Designing a nanobody against a bacterial mRNA interferase

This site on a bacterial mRNA interferase poses a mixed chemical problem: a glutamate-rich helix lies beside a strand and loop bearing nonpolar side chains and a lysine. A binder must accommodate both charged and greasy surfaces.

Target sequence: MTAVYLRRDVVDVILDPRVGSEQKGTRPCLIVQNDVGNQYAPTTIVVPFTDLKNVKKMYPTLVKVDAGEGGLALDSAALCAQIVTIDKSRIKKKRGTVSETTMEEIEEALKISLDLH

Starting nanobody: QVQLVESGGGSVQAGGSLRLSCAASGTISGVVIYGWFRQAPGKEREGVAALRTTSGKTYYADSVKGRFTVSLDNAKNTVYLQMNSLKPEDTALYYCAAATFLTSRRLKSSNYLYWGQGTQVTVSA

Folding the sequences together gives this model.
């Protein structure tokens, strides 16, 4: 059995759609799927992080996450408009876990992105 | 860009009340949080209260909990800070601020992009 990755975990994910000999496009991502799905489904749902300095404009769907939180090496933005379902085989390792207070902001940004109230 | 204009400052005796107003204008549809900050002479600027525009959820510094209330009138695009049971320690220049992104550090001034010029509150013993 593969390791179970849980909601709020920061994980390294291969987001390149190609299946090939060279692995490019590994990014830190935040798991946002509920933990029943995380335990039993072959897939999970993630949002990617980007280095904060790559952000050209600050949008309501962005959540700033400070360096060190969740094992992130740099000040980062969670891109909550880029919600992606992935096969769990794309997860390479866990970096850490974000705080509950950060997850509250992620949840708010997801609601904005999906027009939920 | 977002413009913020504070009003409602003044002098009051300890135990009194004041209500500060912050009129927001410009490209305000992207604002996700409004904050109130204050700076006393010789001290660093500190976060007082914040309000998330999408849910209405509020956050307060421990020094003002139970005494201050932040609110938003969406029809007027105006943020209020109701200050009750004022103490001489509340004397400061009060600033309204706004941000267009979310963070768990809601009372940290470096996370706010837009600032008003401030309104003075003076509380005498």
């Amino acid at each position: 059995m593969t390791a179970v990755y849980l909601r709020r975990d920061v994980v390294d994910v291969i987001l390149d759609p190609r299946v090939g000999s060279e692995q490019k496009g590994t990014r830190p991502c935040l798991i946002v799927q509920n933990d029943v799905g995380n335990q039993y489904a072959p897939t999970t749902i993630v949002v990617p992080f980007t280095d904060l300095k790559n952000v050209k404009k600050m949008y309501p769907t962005l959540v700033k996450v400070d360096a060190g939180e969740g094992g992130l090496a740099l000040d980062s933005a969670a891109l909550c408009a880029q919600i992606v379902t992935i096969d769990k085989s794309r997860i390479k390792k866990k970096r850490g876990t974000v705080s509950e207070t950060t997850m509250e902001e992620i949840e708010e940004a997801l609601k904005i992105s999906l027009d939920l109230h | 860009q977002v413009q913020l204009v504070e009003s409602g400052g003044g002098s009051v005796q300890a135990g009194g009340s004041l209500r500060l107003s912050c009129a927001a204008s410009g490209t305000i549809s992207g604002v996700v949080i409004y904050g109130w900050f204050r700076q006393a002479p010789g001290k660093e600027r500190e976060g007082v209260a914040a309000l998330r525009t999408t849910s209405g959820k509020t956050y307060y510094a421990d020094s003002v909990k139970g005494r201050f209330t932040v609110s938003l009138d969406n029809a007027k695009n105006t943020v209020y800070l109701q200050m009750n049971s004022l103490k001489p320690e509340d004397t400061a220049l009060y600033y309204c601020a706004a941000a267009t992104f979310l963070t768990s550090r809601r009372l940290k001034s470096s996370n706010y992009l837009y600032w008003g010029q401030g309104t003075q509150v003076t509380v005498s013993a």

All structures and outcomes here are model predictions, and none comes from an experiment. Numbering is sequential along each chain, not by an antibody scheme. Substitutions are always in the binder, and each mutant is compared with the working design, the best so far.

1. Q: What follows from threonine in place of Ile28 (CDR1) and aspartate in place of Ser55 (CDR2)? A: The mutant ranks about the same and is not kept. Neither residue at 28 steadily touches the target. Ser55 only grazes target Glu108, and aspartate brings a like charge near it, with no evident net cost.

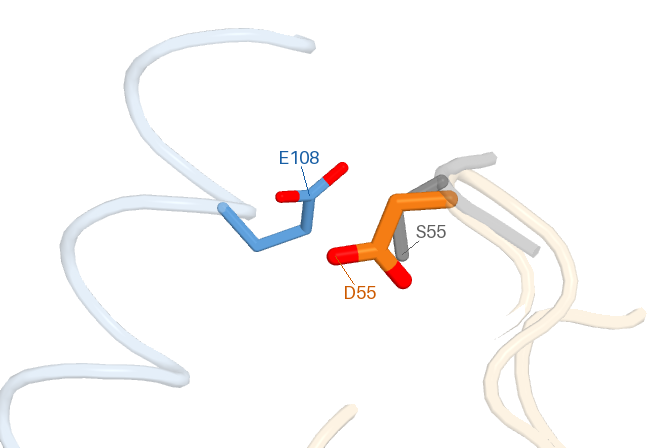
Aspartate in place of Ser55 near Glu108, with the old side chain gray, the new one orange and target residues blue. The close-ups each come from a single predicted structure, whose polar contacts are dashed; the text goes by what most predictions agree on, which may be fewer bonds.

2. Q: How does valine in place of Ser104 (CDR3) fare? A: Predicted binding is essentially unchanged, so serine stays. Serine rests against target Thr101, and valine also reaches target Thr102. Binder Arg106 loses its salt bridge to target Glu104, possibly offsetting that gain.

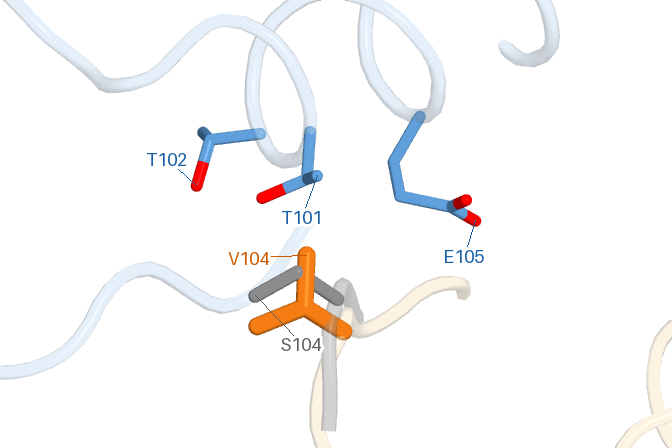
Valine in place of Ser104, with target Thr101, Thr102 and Glu105.

3. Q: What about isoleucine in place of Val32 (CDR1) and leucine in place of Phe101 (CDR3)? A: This mutant is far less likely to bind, by the model, and is dropped. Val32 lies against target Pro60, and Phe101 against target Met58 and Lys64. The mutant cannot be placed reliably, and either substitution could be responsible.

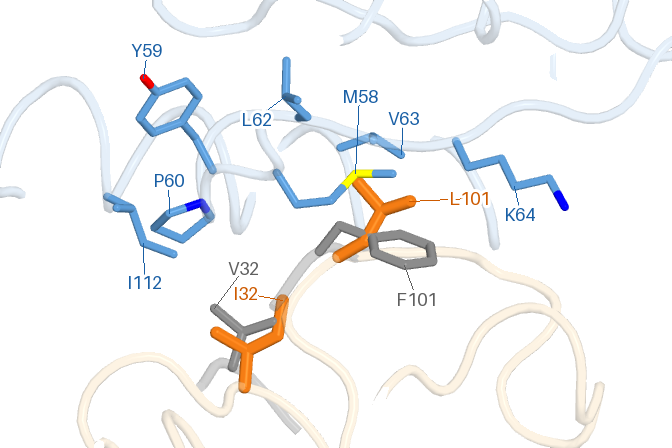
Isoleucine in place of Val32 and leucine in place of Phe101, with target Met58, Pro60 and Lys64.

4. Q: How does methionine in place of Ser104 compare? A: It ranks worse and is discarded. Like serine, it touches target Thr101, so its length adds no partner. Binder Arg106 loses its bridge to target Glu104, but that also happens with valine, so it cannot alone explain the decline.

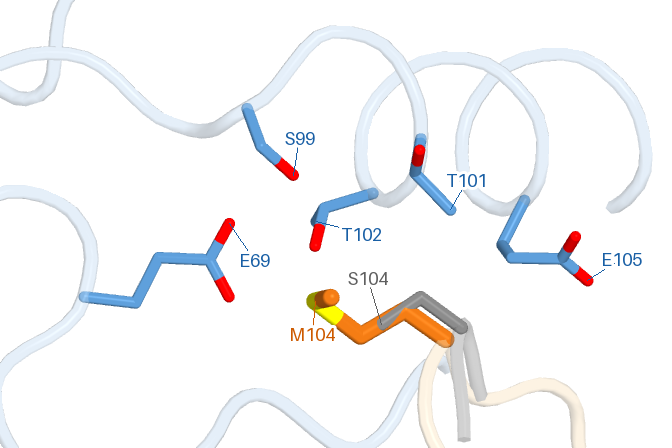
Methionine in place of Ser104, with target Thr101, Thr102 and Glu105.

5. Q: What comes of tyrosine in place of Phe101 with isoleucine in place of Ser104? A: The pair is computed to be unfavorable and is set aside. Tyrosine keeps phenylalanine's contacts with target Met58 and Lys64, while isoleucine mirrors valine's, including the lost salt bridge. These contacts identify no culprit.

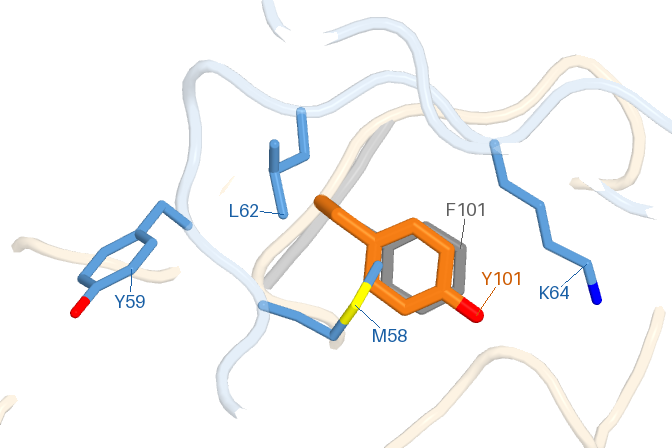
Tyrosine in place of Phe101, with target Met58, Tyr59, Leu62 and Lys64.

6. Q: What does isoleucine in place of Leu102 (CDR3) do? A: It is expected to reduce affinity sharply, so leucine stays. Leu102 forms backbone hydrogen bonds with target Leu62 and Lys64 while its side chain meets target Glu108 and Ala109. Isoleucine yields no dependable bound structure, perhaps because branching next to the backbone crowds this strand pairing.

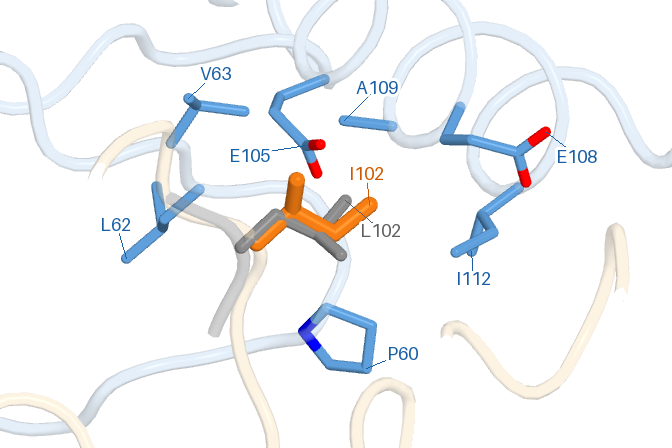
Isoleucine in place of Leu102, with target Leu62, Val63, Glu108 and Ala109.

7. Q: And phenylalanine in place of Leu102? A: It ranks about level and is not adopted. The backbone bonds and leucine's contacts persist, and the ring also reaches target Pro60, Val63, Glu105 and Ile112. There seems to be room for a ring, though wider contact brings no clear gain here.

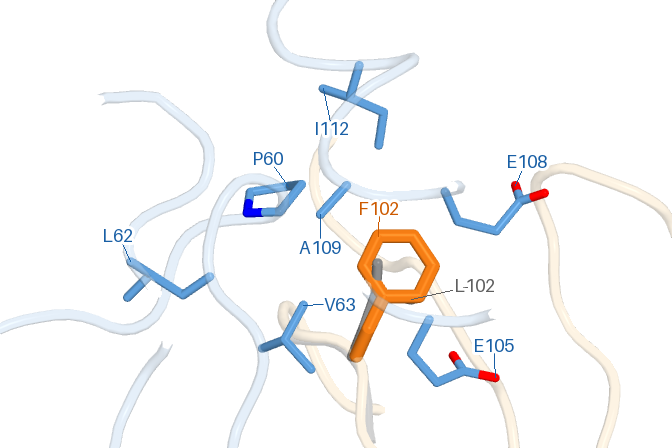
Phenylalanine in place of Leu102, with target Pro60, Val63, Glu105 and Ile112.

8. Q: What is the effect of serine in place of Thr100 (CDR3)? A: The model sees little difference, and threonine remains. Both residues merely brush target Met58, Tyr59 and Pro60, so threonine's methyl group probably contributes little.

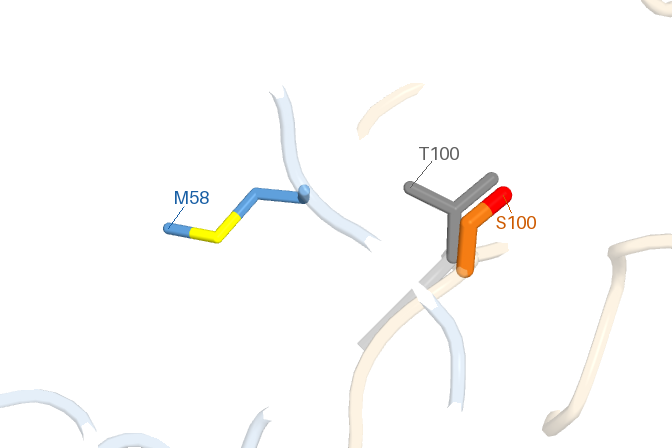
Serine in place of Thr100, with target Met58.

9. Q: What happens with leucine in place of Gly30 (CDR1) and aspartate in place of Ser55? A: The mutant is predicted to bind better and becomes the working design. Glycine hardly reaches target Pro60, whereas leucine settles against its nonpolar ring. Asp55 again sits near target Glu108, which binder Thr54 now leans on, as in mutant 1. Leucine is the likelier contributor, though it is never tested alone.

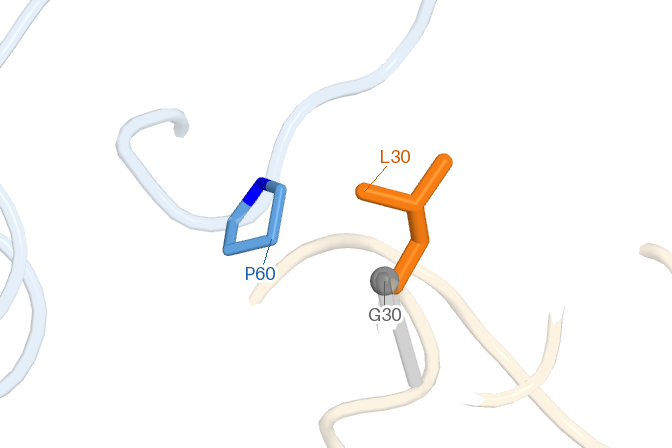
Leucine in place of Gly30, with target Pro60.

10. Q: What results from threonine in place of Tyr59 (CDR2), phenylalanine in place of Leu102 and valine in place of Ser104? A: Together they are expected to enhance affinity, and all are carried forward. Position 59 gives up a marginal contact with target Glu105. Phe102 adds target Pro60, Val63 and Ile112, while binder Thr54 loses its packing against the helix. Val104 keeps contact with target Thr101 and trades serine's hydrogen bond to target Thr102 for nonpolar contact. Phe102 and Val104 were each neutral earlier, so no single substitution can take the credit.

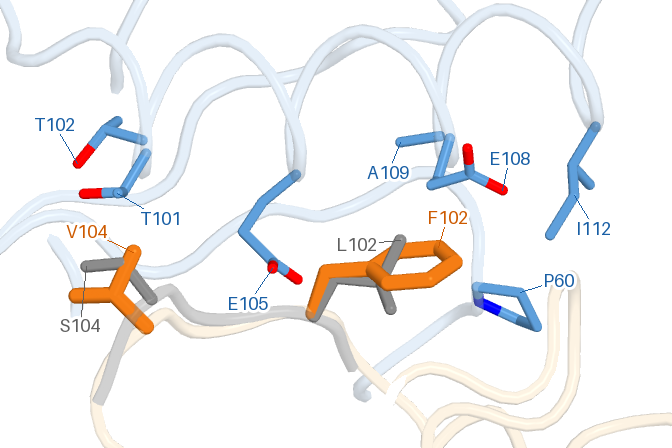
Phenylalanine in place of Leu102 and valine in place of Ser104, with target Pro60, Thr101, Thr102 and Ile112.

11. Q: How does tyrosine in place of Ile33 (CDR1) fare? A: It is computed to be favorable and joins the working design. Isoleucine has no lasting target contact, but tyrosine lies against target Glu105 and hydrogen-bonds to it. A long ring tipped with a hydroxyl suits a carboxylate, apparently outweighing the lost salt bridge between binder Lys57 and target Glu104.

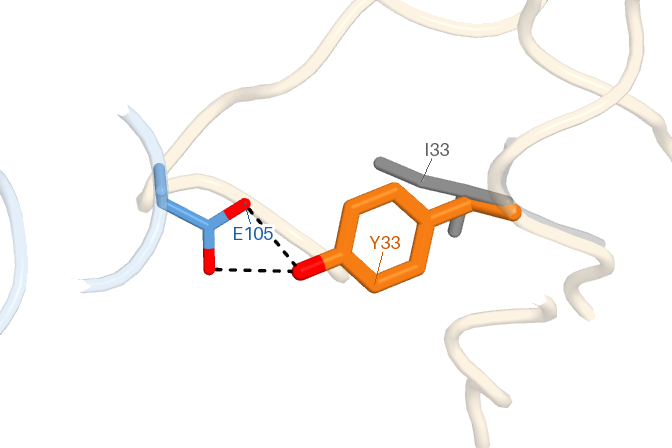
Tyrosine in place of Ile33, with target Glu105.

12. Q: What about histidine in place of Tyr33, serine in place of Thr54 (CDR2) and phenylalanine in place of Leu113 (CDR3)? A: The mutant ranks far worse and is dropped. The shorter histidine scarcely reaches target Glu105, while position 54 keeps its hydrogen bond to target Glu108 and position 113 still touches target Met58. Losing tyrosine's bond is a plausible but unproven cause, and the Lys57 bridge returns without rescuing the mutant.

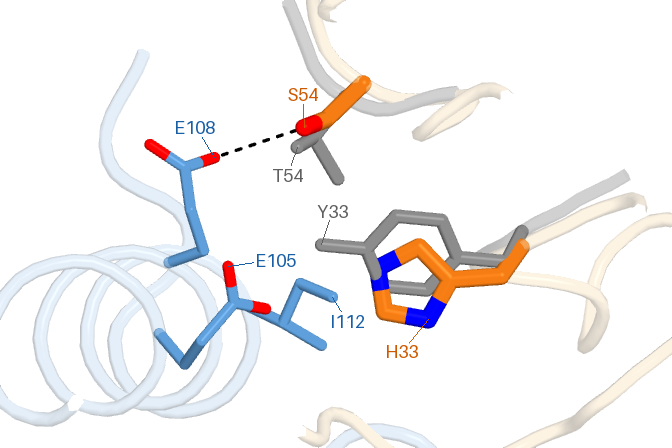
Histidine in place of Tyr33 and serine in place of Thr54, with target Glu105, Glu108 and Ile112.

13. Q: What does lysine in place of Asn111 (CDR3) do? A: By the model, binding becomes much less likely, so asparagine stays. Asn111 hydrogen-bonds to target Lys64, whereas lysine finds no stable partner, and binder Phe101 loses contact with target Leu62. Replacing a hydrogen-bond acceptor with a positive charge probably suits the target's lysine poorly.

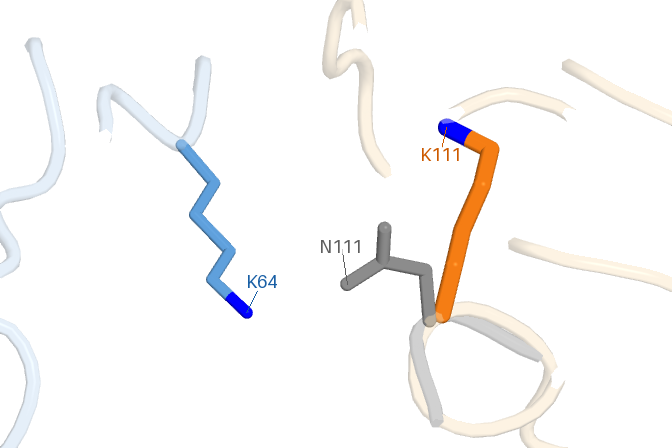
Lysine in place of Asn111, with target Lys64.

14. Q: What follows from isoleucine in place of Tyr33 and tyrosines in place of Phe101 and Phe102? A: The mutant is predicted to bind far worse and is not kept. Position 33 loses its hold on target Glu105, though the Lys57 bridge returns. Tyr101 retains phenylalanine's contacts, while Tyr102 keeps the backbone bonds but loses target Ile112. Undoing the favorable Tyr33 probably contributes, and the added hydroxyls may too.

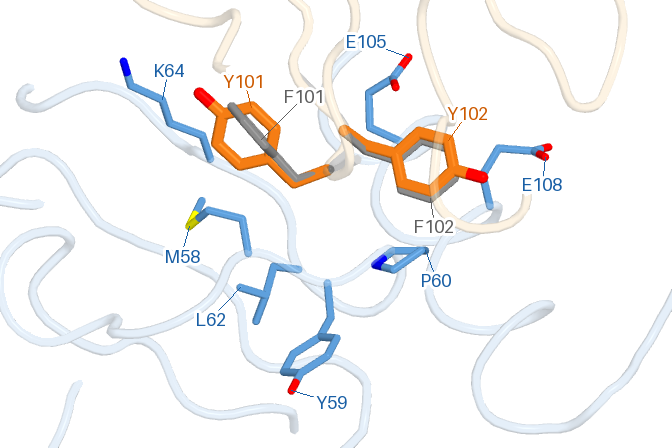
Tyrosines in place of Phe101 and Phe102, with target Met58, Pro60, Lys64 and Glu108.

15. Q: What comes of tryptophan in place of Tyr33, isoleucine in place of Phe102 and serine in place of Thr103 (CDR3)? A: The combination is computed to be strongly unfavorable and is discarded. In the working design, Tyr33 and the Thr103 backbone hydrogen-bond to target Glu105, and Phe102 bridges strand and helix. The mutant has no trustworthy modelled complex. Ile102 alone had this effect earlier, making it the main suspect.

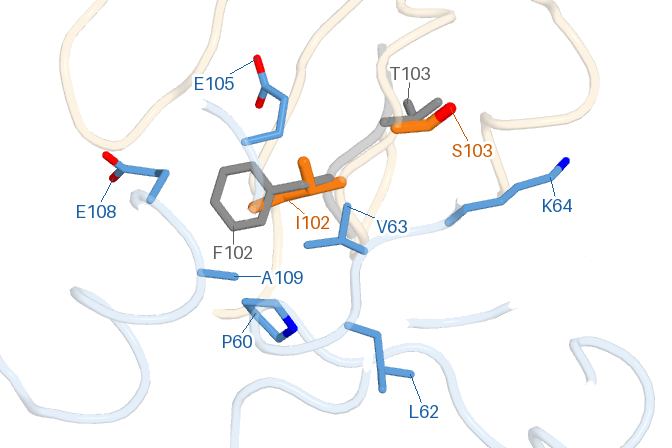
Isoleucine in place of Phe102 and serine in place of Thr103, with target Leu62, Lys64 and Glu105.

The best design is mutant 11, carrying Leu30, Tyr33, Asp55, Thr59, Phe102 and Val104. It ranks far better than the start, with a confidently predicted interface.

Final nanobody: QVQLVESGGGSVQAGGSLRLSCAASGTISLVVYYGWFRQAPGKEREGVAALRTTDGKTTYADSVKGRFTVSLDNAKNTVYLQMNSLKPEDTALYYCAAATFFTVRRLKSSNYLYWGQGTQVTVSA

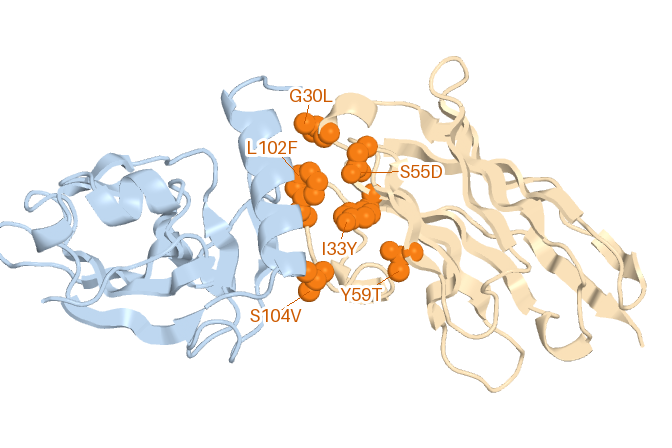
The final complex, with the target pale blue, the binder pale orange and side chains that differ from the start as orange spheres.

The predictions favor a CDR3 backbone paired with target Leu62 and Lys64, with leucine or phenylalanine at binder position 102 facing the helix. Around it, they favor nonpolar side chains: binder Leu30 and Val32 on target Pro60, binder Phe101 and Leu113 on target Met58, and a compact residue at binder 104 beside target Thr101.

The favored polar pattern has binder Tyr33, Arg52 and Arg106 on target Glu105, binder Thr54 on target Glu108, binder Arg105 on target Asp66 and binder Asn111 on target Lys64. The arginines were never varied, so their individual worth is untested. The predictions argue against isoleucine at binder 102, lysine at 111 and methionine at 104. Replacing Tyr33 or Phe101 also looks risky, although those replacements always came with other substitutions.